Biochemist: The target is a DNA ligase OB-like domain-containing protein, or possibly one domain of it: MTIKALDDGTSYTKAHAHDWEDPECTLKGECQIYIKIDGIRAIRNRSGGVWSRNSKPLPHLNHLNFKDAEIFRNSWNETSSILGSNAAPAVPLTQENVYELSDGAIDERLYLGRATNPSNENLHNLMLKMLKLGHEGLIVRCKDKKGRILWWKIVPYKYADVKVTGFKEGTNKNKGKCGSIATNYGSAGSMVADCLQDHGIEGDSNIREWLWKHRHELIGKIIQVRYREVTEAGKFRFPSLVRLRTDKSEESLD

The starting minibinder is: DPEAEARRFIATDYPDIEILSIEANASDNPNIIFVVRARDADGRKATMFIYNSGEVIILPDGKL

Modelled complex:
């Protein structure tokens, strides 16, 4: 899914999430690599007003020339403060703060390099280098087999320590084993390969069997999950079990 | 000659790249068969990594 819409139906391109640990997510062909700057996405609607992805008005941007951009000045915190305030900033935002994203193009100031058939490992390592420089990660612009331009975001996983509220039994090959682990923030249906390394359990089937066998003692305990983003409903998107947190009694949500 | 083949490959598939030097097996990563010092079309210095897999990565110097 590469197209999203504001509440008035104005459309914009959204990057696909890249998973460097999934071999099926490996990018093929010619790609351009860009810095993912940690700013605020702003889209001009059909009436000429500027809006966030959550369809909130951003009137301090109305005078600027763009259709779809990432807005950035100095930091996410400063940019967010300016755009979230009713008061005009002492120094107005200018075109210098506009990183244009219109028509599937990415602002040349963000250009980092290019690749042919980039490996997941090399993309991950480049992302880590961008994090050290204070950026959010990468945007990789590629063509698919049909020549369509696709955007891939390559950002670190987010982690949380959350309480187990229940379990669901798996289906098919996982019948009689753990299918998912319930939390107040969604259900984790995926298990990181080493999530039970401290218990000497290896292999997805063995992990799911162990979790199912011990499910009653795990309810109310803390687990670490990783996820890509939080939905509008406050749930984790695609959470995976990373490990048991037998050392913790309270949640930690960052 | 592997270097001559690398020069033809670059001239064919990356005609906008000016080669400054090519070093075979110059990386601790054995999958990188050539490290190419280069200039891109904008005259900026860049490093091109050619992998045994056919992966190519070209990064401007000084951005990383």

None of these binders has been made or tested; all structures and binding effects are predictions.

What does I58W do?

Structural biologist: Binder I58 pairs its backbone with target R114 and rests against that residue. The mutant scores far below the start and cannot be placed reliably. Isoleucine's compact, beta-branched shape favors strands, so losing it may weaken the pairing.

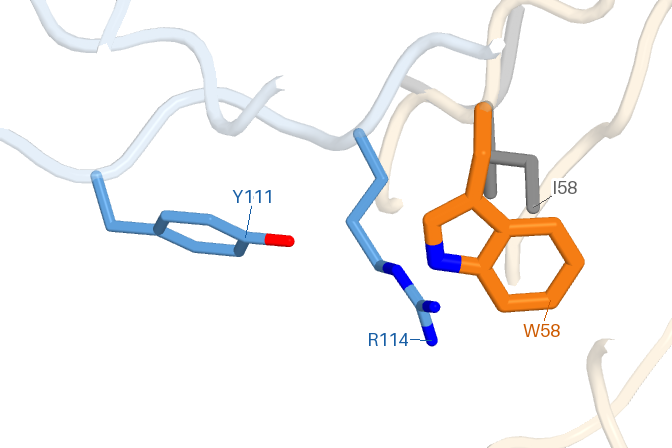
I58W beside target Y111 and R114, with the old side chain gray, the new one orange and target residues blue. Throughout, dashed lines are the polar contacts of just the one model drawn; the text counts only contacts that most of the models share.

Biochemist: And E55K?

Structural biologist: Binder E55 lies against target P118, S119 and N122, hydrogen-bonding to the last two, including the S119 backbone. Lysine is predicted to destabilize the complex severely, leaving the binding mode uncertain. Its amine cannot accept hydrogen bonds as a carboxylate does, which probably matters here.

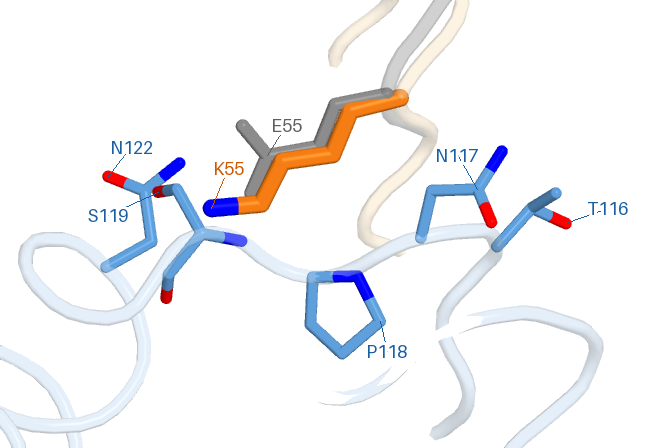
E55K overlaid on the earlier pose, with target T116 through S119 and N122.

Biochemist: What about Y51I with K63Q?

Structural biologist: Binder Y51 touches and hydrogen-bonds to target N122. Binder K63 bonds to the backbone of target R109 and Y111 and leans on L112. Predicted affinity is much lower, and no dependable arrangement emerges. Either mutation could cost hydrogen bonds, and their effects cannot be separated.

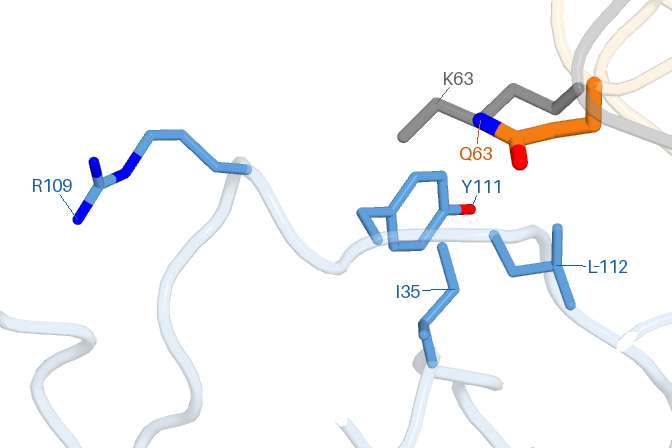
K63Q overlaid on the earlier pose, with target I35, R109, Y111 and L112.

Biochemist: How does D16L fare?

Structural biologist: Binder D16, in a loop, forms a salt bridge with target R114. The design scores far below the start, with its position on the target unresolved. Leucine offers arginine no opposite charge, the likely cause.

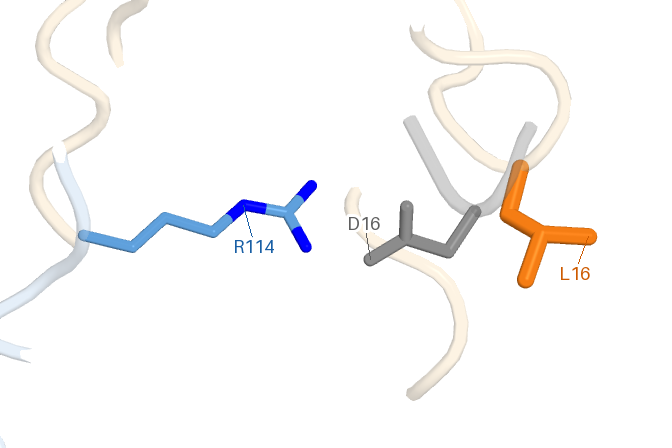
D16L beside target R114.

Biochemist: What happens with I33P?

Structural biologist: Binder I33 sits in a loop and has no lasting contact with the target. Predicted affinity is higher, making this the running best. Proline makes no steady contact either, while binder Y51 loses its close fit against target N122 and binder L64 leaves target M130. The contacts don't explain the gain, though proline may stiffen the loop.

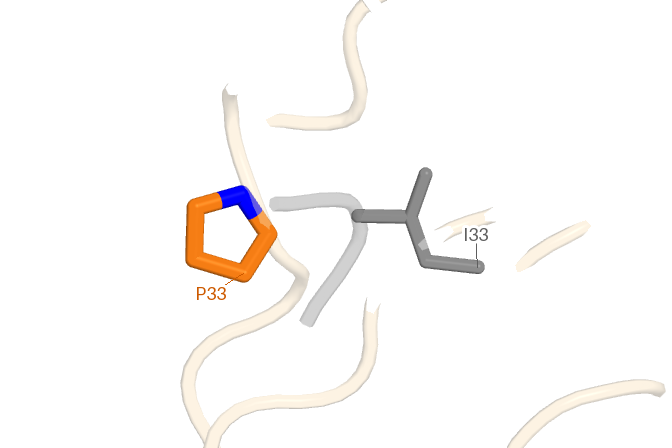
I33P, with no target residue close enough to draw.

Biochemist: With that proline in place, what about I58Y?

Structural biologist: This again replaces the binder isoleucine paired with target R114. It scores far below the running best and finds no convincing placement. Like tryptophan, tyrosine probably suits this strand position less than a compact, branched side chain.

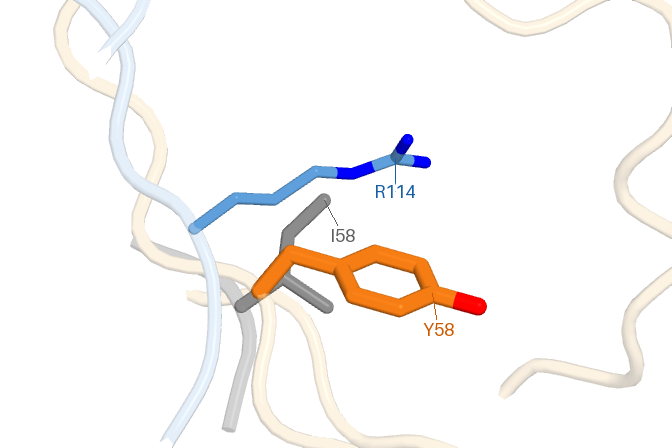
I58Y beside target R114.

Biochemist: And E55N?

Structural biologist: In the running best, binder E55 nestles against target N117, P118, S119 and N122, bonding to the last two. Predicted affinity is far lower with asparagine, and the modelled complex is unreliable. Asparagine can hydrogen-bond, but it is shorter and neutral, so reach or charge may be essential.

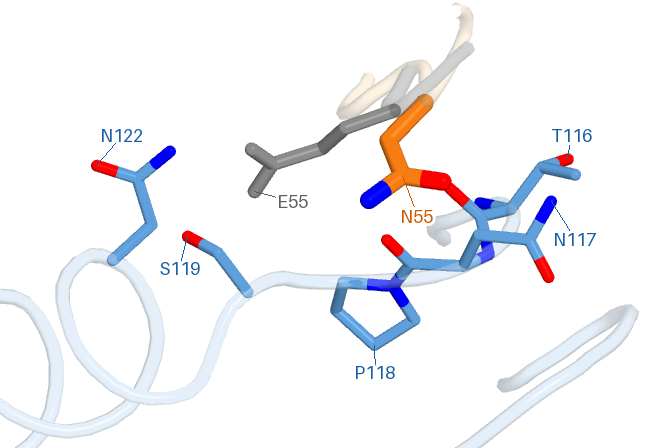
E55N overlaid on the earlier pose, with target T116 through S119 and N122.

Biochemist: What does L64Y do?

Structural biologist: L64, the binder's last residue, touches target L112. The mutation is predicted to destabilize the complex. Tyrosine lies against target K129 instead, while binder P60 picks up L112. Leucine may suit this greasy patch better than a larger ring with a polar tip.

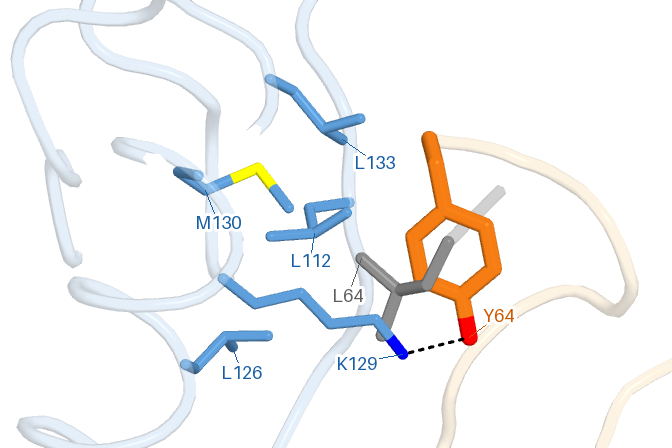
L64Y among target L112, L126, K129, M130 and L133.

Biochemist: How about I58D?

Structural biologist: Binder I58 still meets target R114 through backbone bonds and close contact. Aspartate scores far below the running best, with no trustworthy binding geometry. Despite the nearby positive charge, this position seems to need isoleucine's nonpolar, strand-favoring shape, and aspartate is a poor strand former.

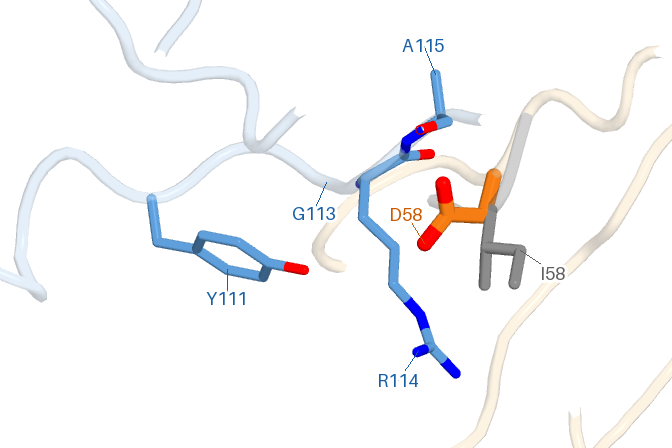
I58D overlaid on the earlier pose, with target Y111, G113, R114 and A115.

Biochemist: What about I57M together with L59M?

Structural biologist: Binder I57 touches target N122, while binder L59 only grazes target L112 and G113. The pair is predicted to stabilize the complex and joins I33P in the running best. M57 now reaches the target's I33 and A115, and M59 settles against its L112 and L126. Long, flexible methionines plausibly fit this hydrophobic surface better, though neither can be credited individually.

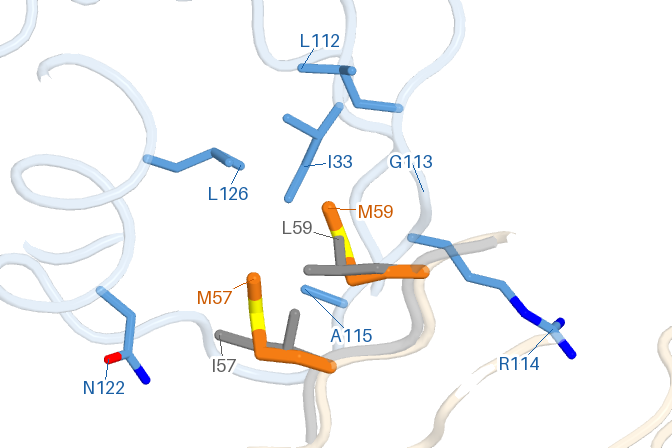
I57M and L59M with target I33, L112 through A115, N122 and L126.

Biochemist: And D16F with K63I?

Structural biologist: Binder D16 has its salt bridge to target R114, and binder K63 bonds to the backbone of target Y111. Predicted affinity is much lower. The binder shifts, with F16 against R114 and I63 against target L112. Nonpolar contact apparently cannot replace the two polar links. D16L points the same way, but the blame here cannot be divided.

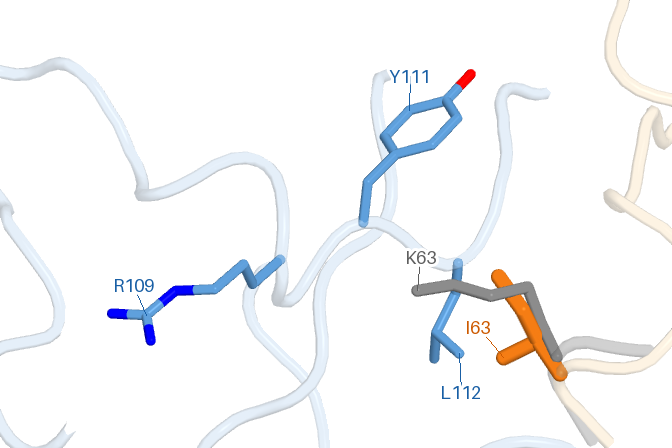
K63I beside target R109, Y111 and L112.

Biochemist: What does F9W change?

Structural biologist: F9 is in the binder's first helix and makes no consistent target contact. The design scores below the running best. Tryptophan makes none either, so the interface offers no explanation; the larger ring might disturb the binder's own fold.

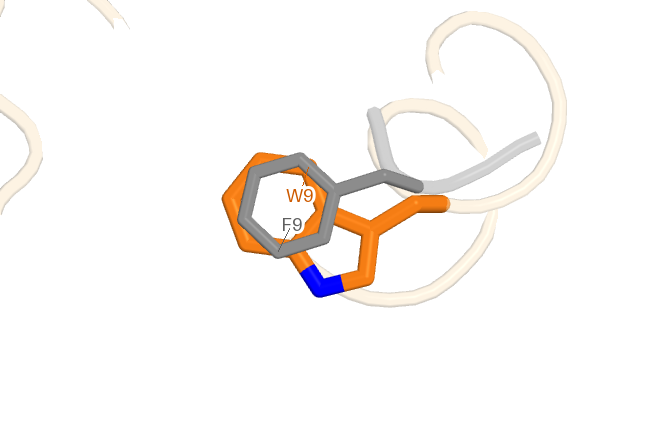
F9W, with no target residue near enough to show.

Biochemist: How does E55M fare?

Structural biologist: Binder E55 still fits against target N117, P118, S119 and N122, with its bonds to S119 and N122. Methionine is predicted to destabilize the complex greatly. It touches the same residues but loses the hydrogen bonds, and binder M59 loses target L126. Taken with lysine and asparagine, this suggests that the site needs glutamate's carboxylate as well as its length.

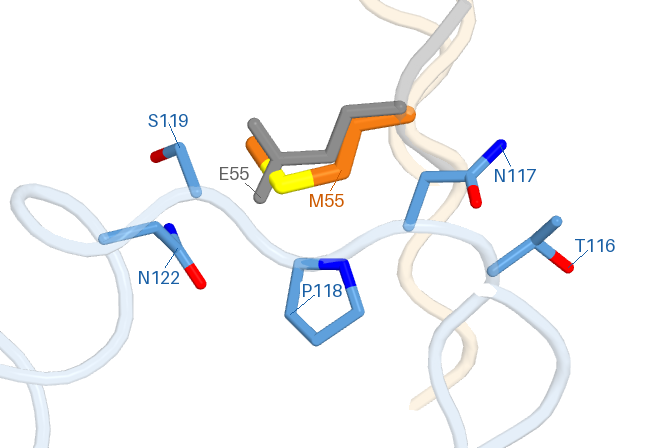
E55M with target T116 through S119 and N122.

Biochemist: And P60V?

Structural biologist: Binder P60, on the pairing strand, rests against target Y111. Valine scores above the running best and is carried forward. It touches target Y111 and L112 and forms a backbone hydrogen bond with L112. Proline lacks a backbone NH, so valine probably helps by extending the strand pairing. Binder R44 also gains a salt bridge to target E108, and binder M57 trades the target's I33 for P118, while binder K63 loses its bond to target Y111.

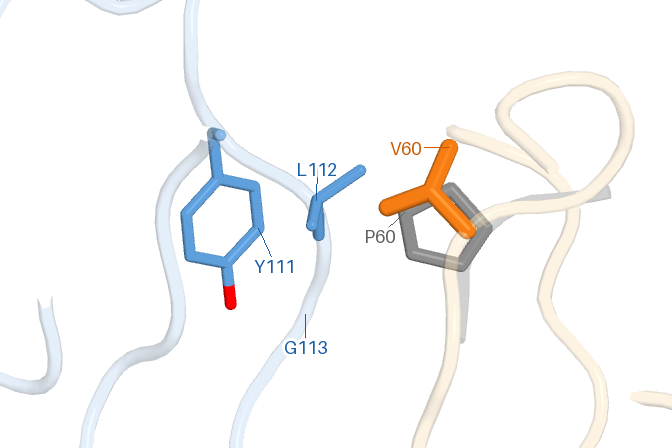
P60V beside target Y111, L112 and G113.

Biochemist: What about V56N?

Structural biologist: Binder V56 pairs its backbone with target T116. Predicted affinity is far lower, and where the binder sits becomes unclear. Although the bond uses main-chain atoms, asparagine favors strands less than valine does and may not hold them in position.

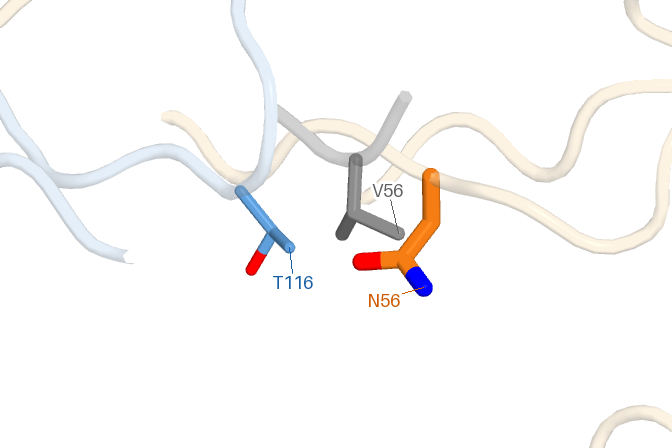
V56N overlaid on the earlier pose, beside target T116.

Biochemist: And K63A?

Structural biologist: Binder K63 now bonds to the backbone of target R109 and lies along L112. Alanine scores far below the running best, without a well-defined complex. It has neither the reach nor the amine, suggesting that lysine anchors this end. The earlier paired mutations involving K63 are consistent with that.

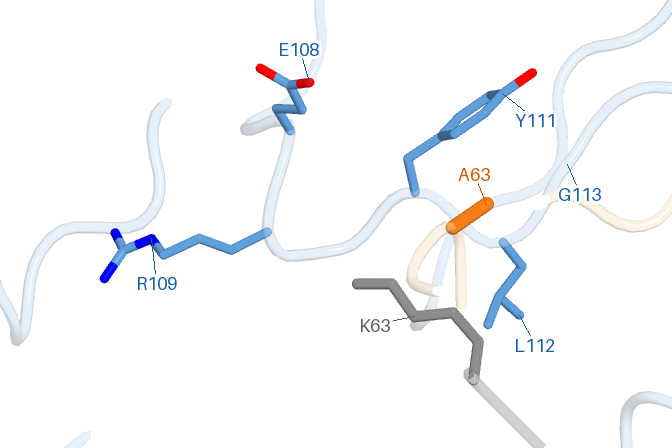
K63A overlaid on the earlier pose, with target E108, R109, Y111, L112 and G113.

Biochemist: Which design is best overall?

Structural biologist: The one carrying I33P, I57M, L59M and P60V, which scores far above the start and has a confidently predicted interface: DPEAEARRFIATDYPDIEILSIEANASDNPNIPFVVRARDADGRKATMFIYNSGEVMIMVDGKL

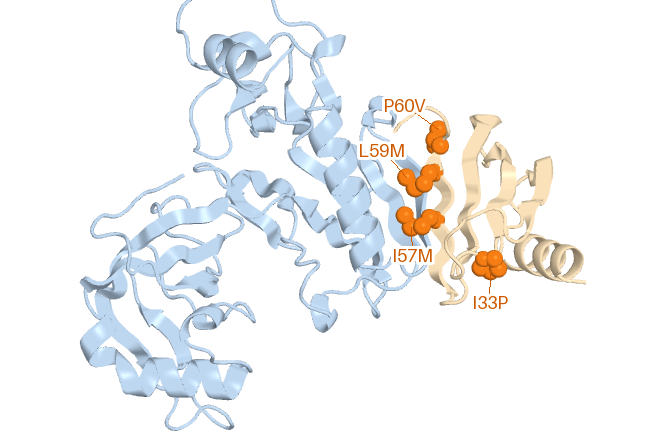
The final complex, with the target pale blue, the binder pale orange and the mutated side chains as orange spheres.

Biochemist: So what does this target want from a binder?

Structural biologist: The predictions favor a strand that pairs with the target's exposed backbone, using beta-branched residues: binder V56 opposite T116, I58 opposite R114 and V60 opposite L112. Between them, methionines at 57 and 59, assessed only together, cover target A115, P118, L112 and L126. Leucine is preferred to tyrosine at binder position 64.

Polar anchors surround that strand. The predictions favor binder E55 for target S119 and N122, D16 for target R114, and K63 for the target backbone around R109. Binder Y14, R44 and Y51 also bond to target T116, E108 and N122, respectively, though their individual worth is unknown. Away from the interface, the binder does better with proline at 33 and with phenylalanine kept at 9.

Avoid aromatics or aspartate at binder position 58, asparagine at 56 and proline at 60. Above all, keep the charged anchors: every design that replaces D16, E55 or K63 has much lower predicted affinity, even when the new side chain still touches the target.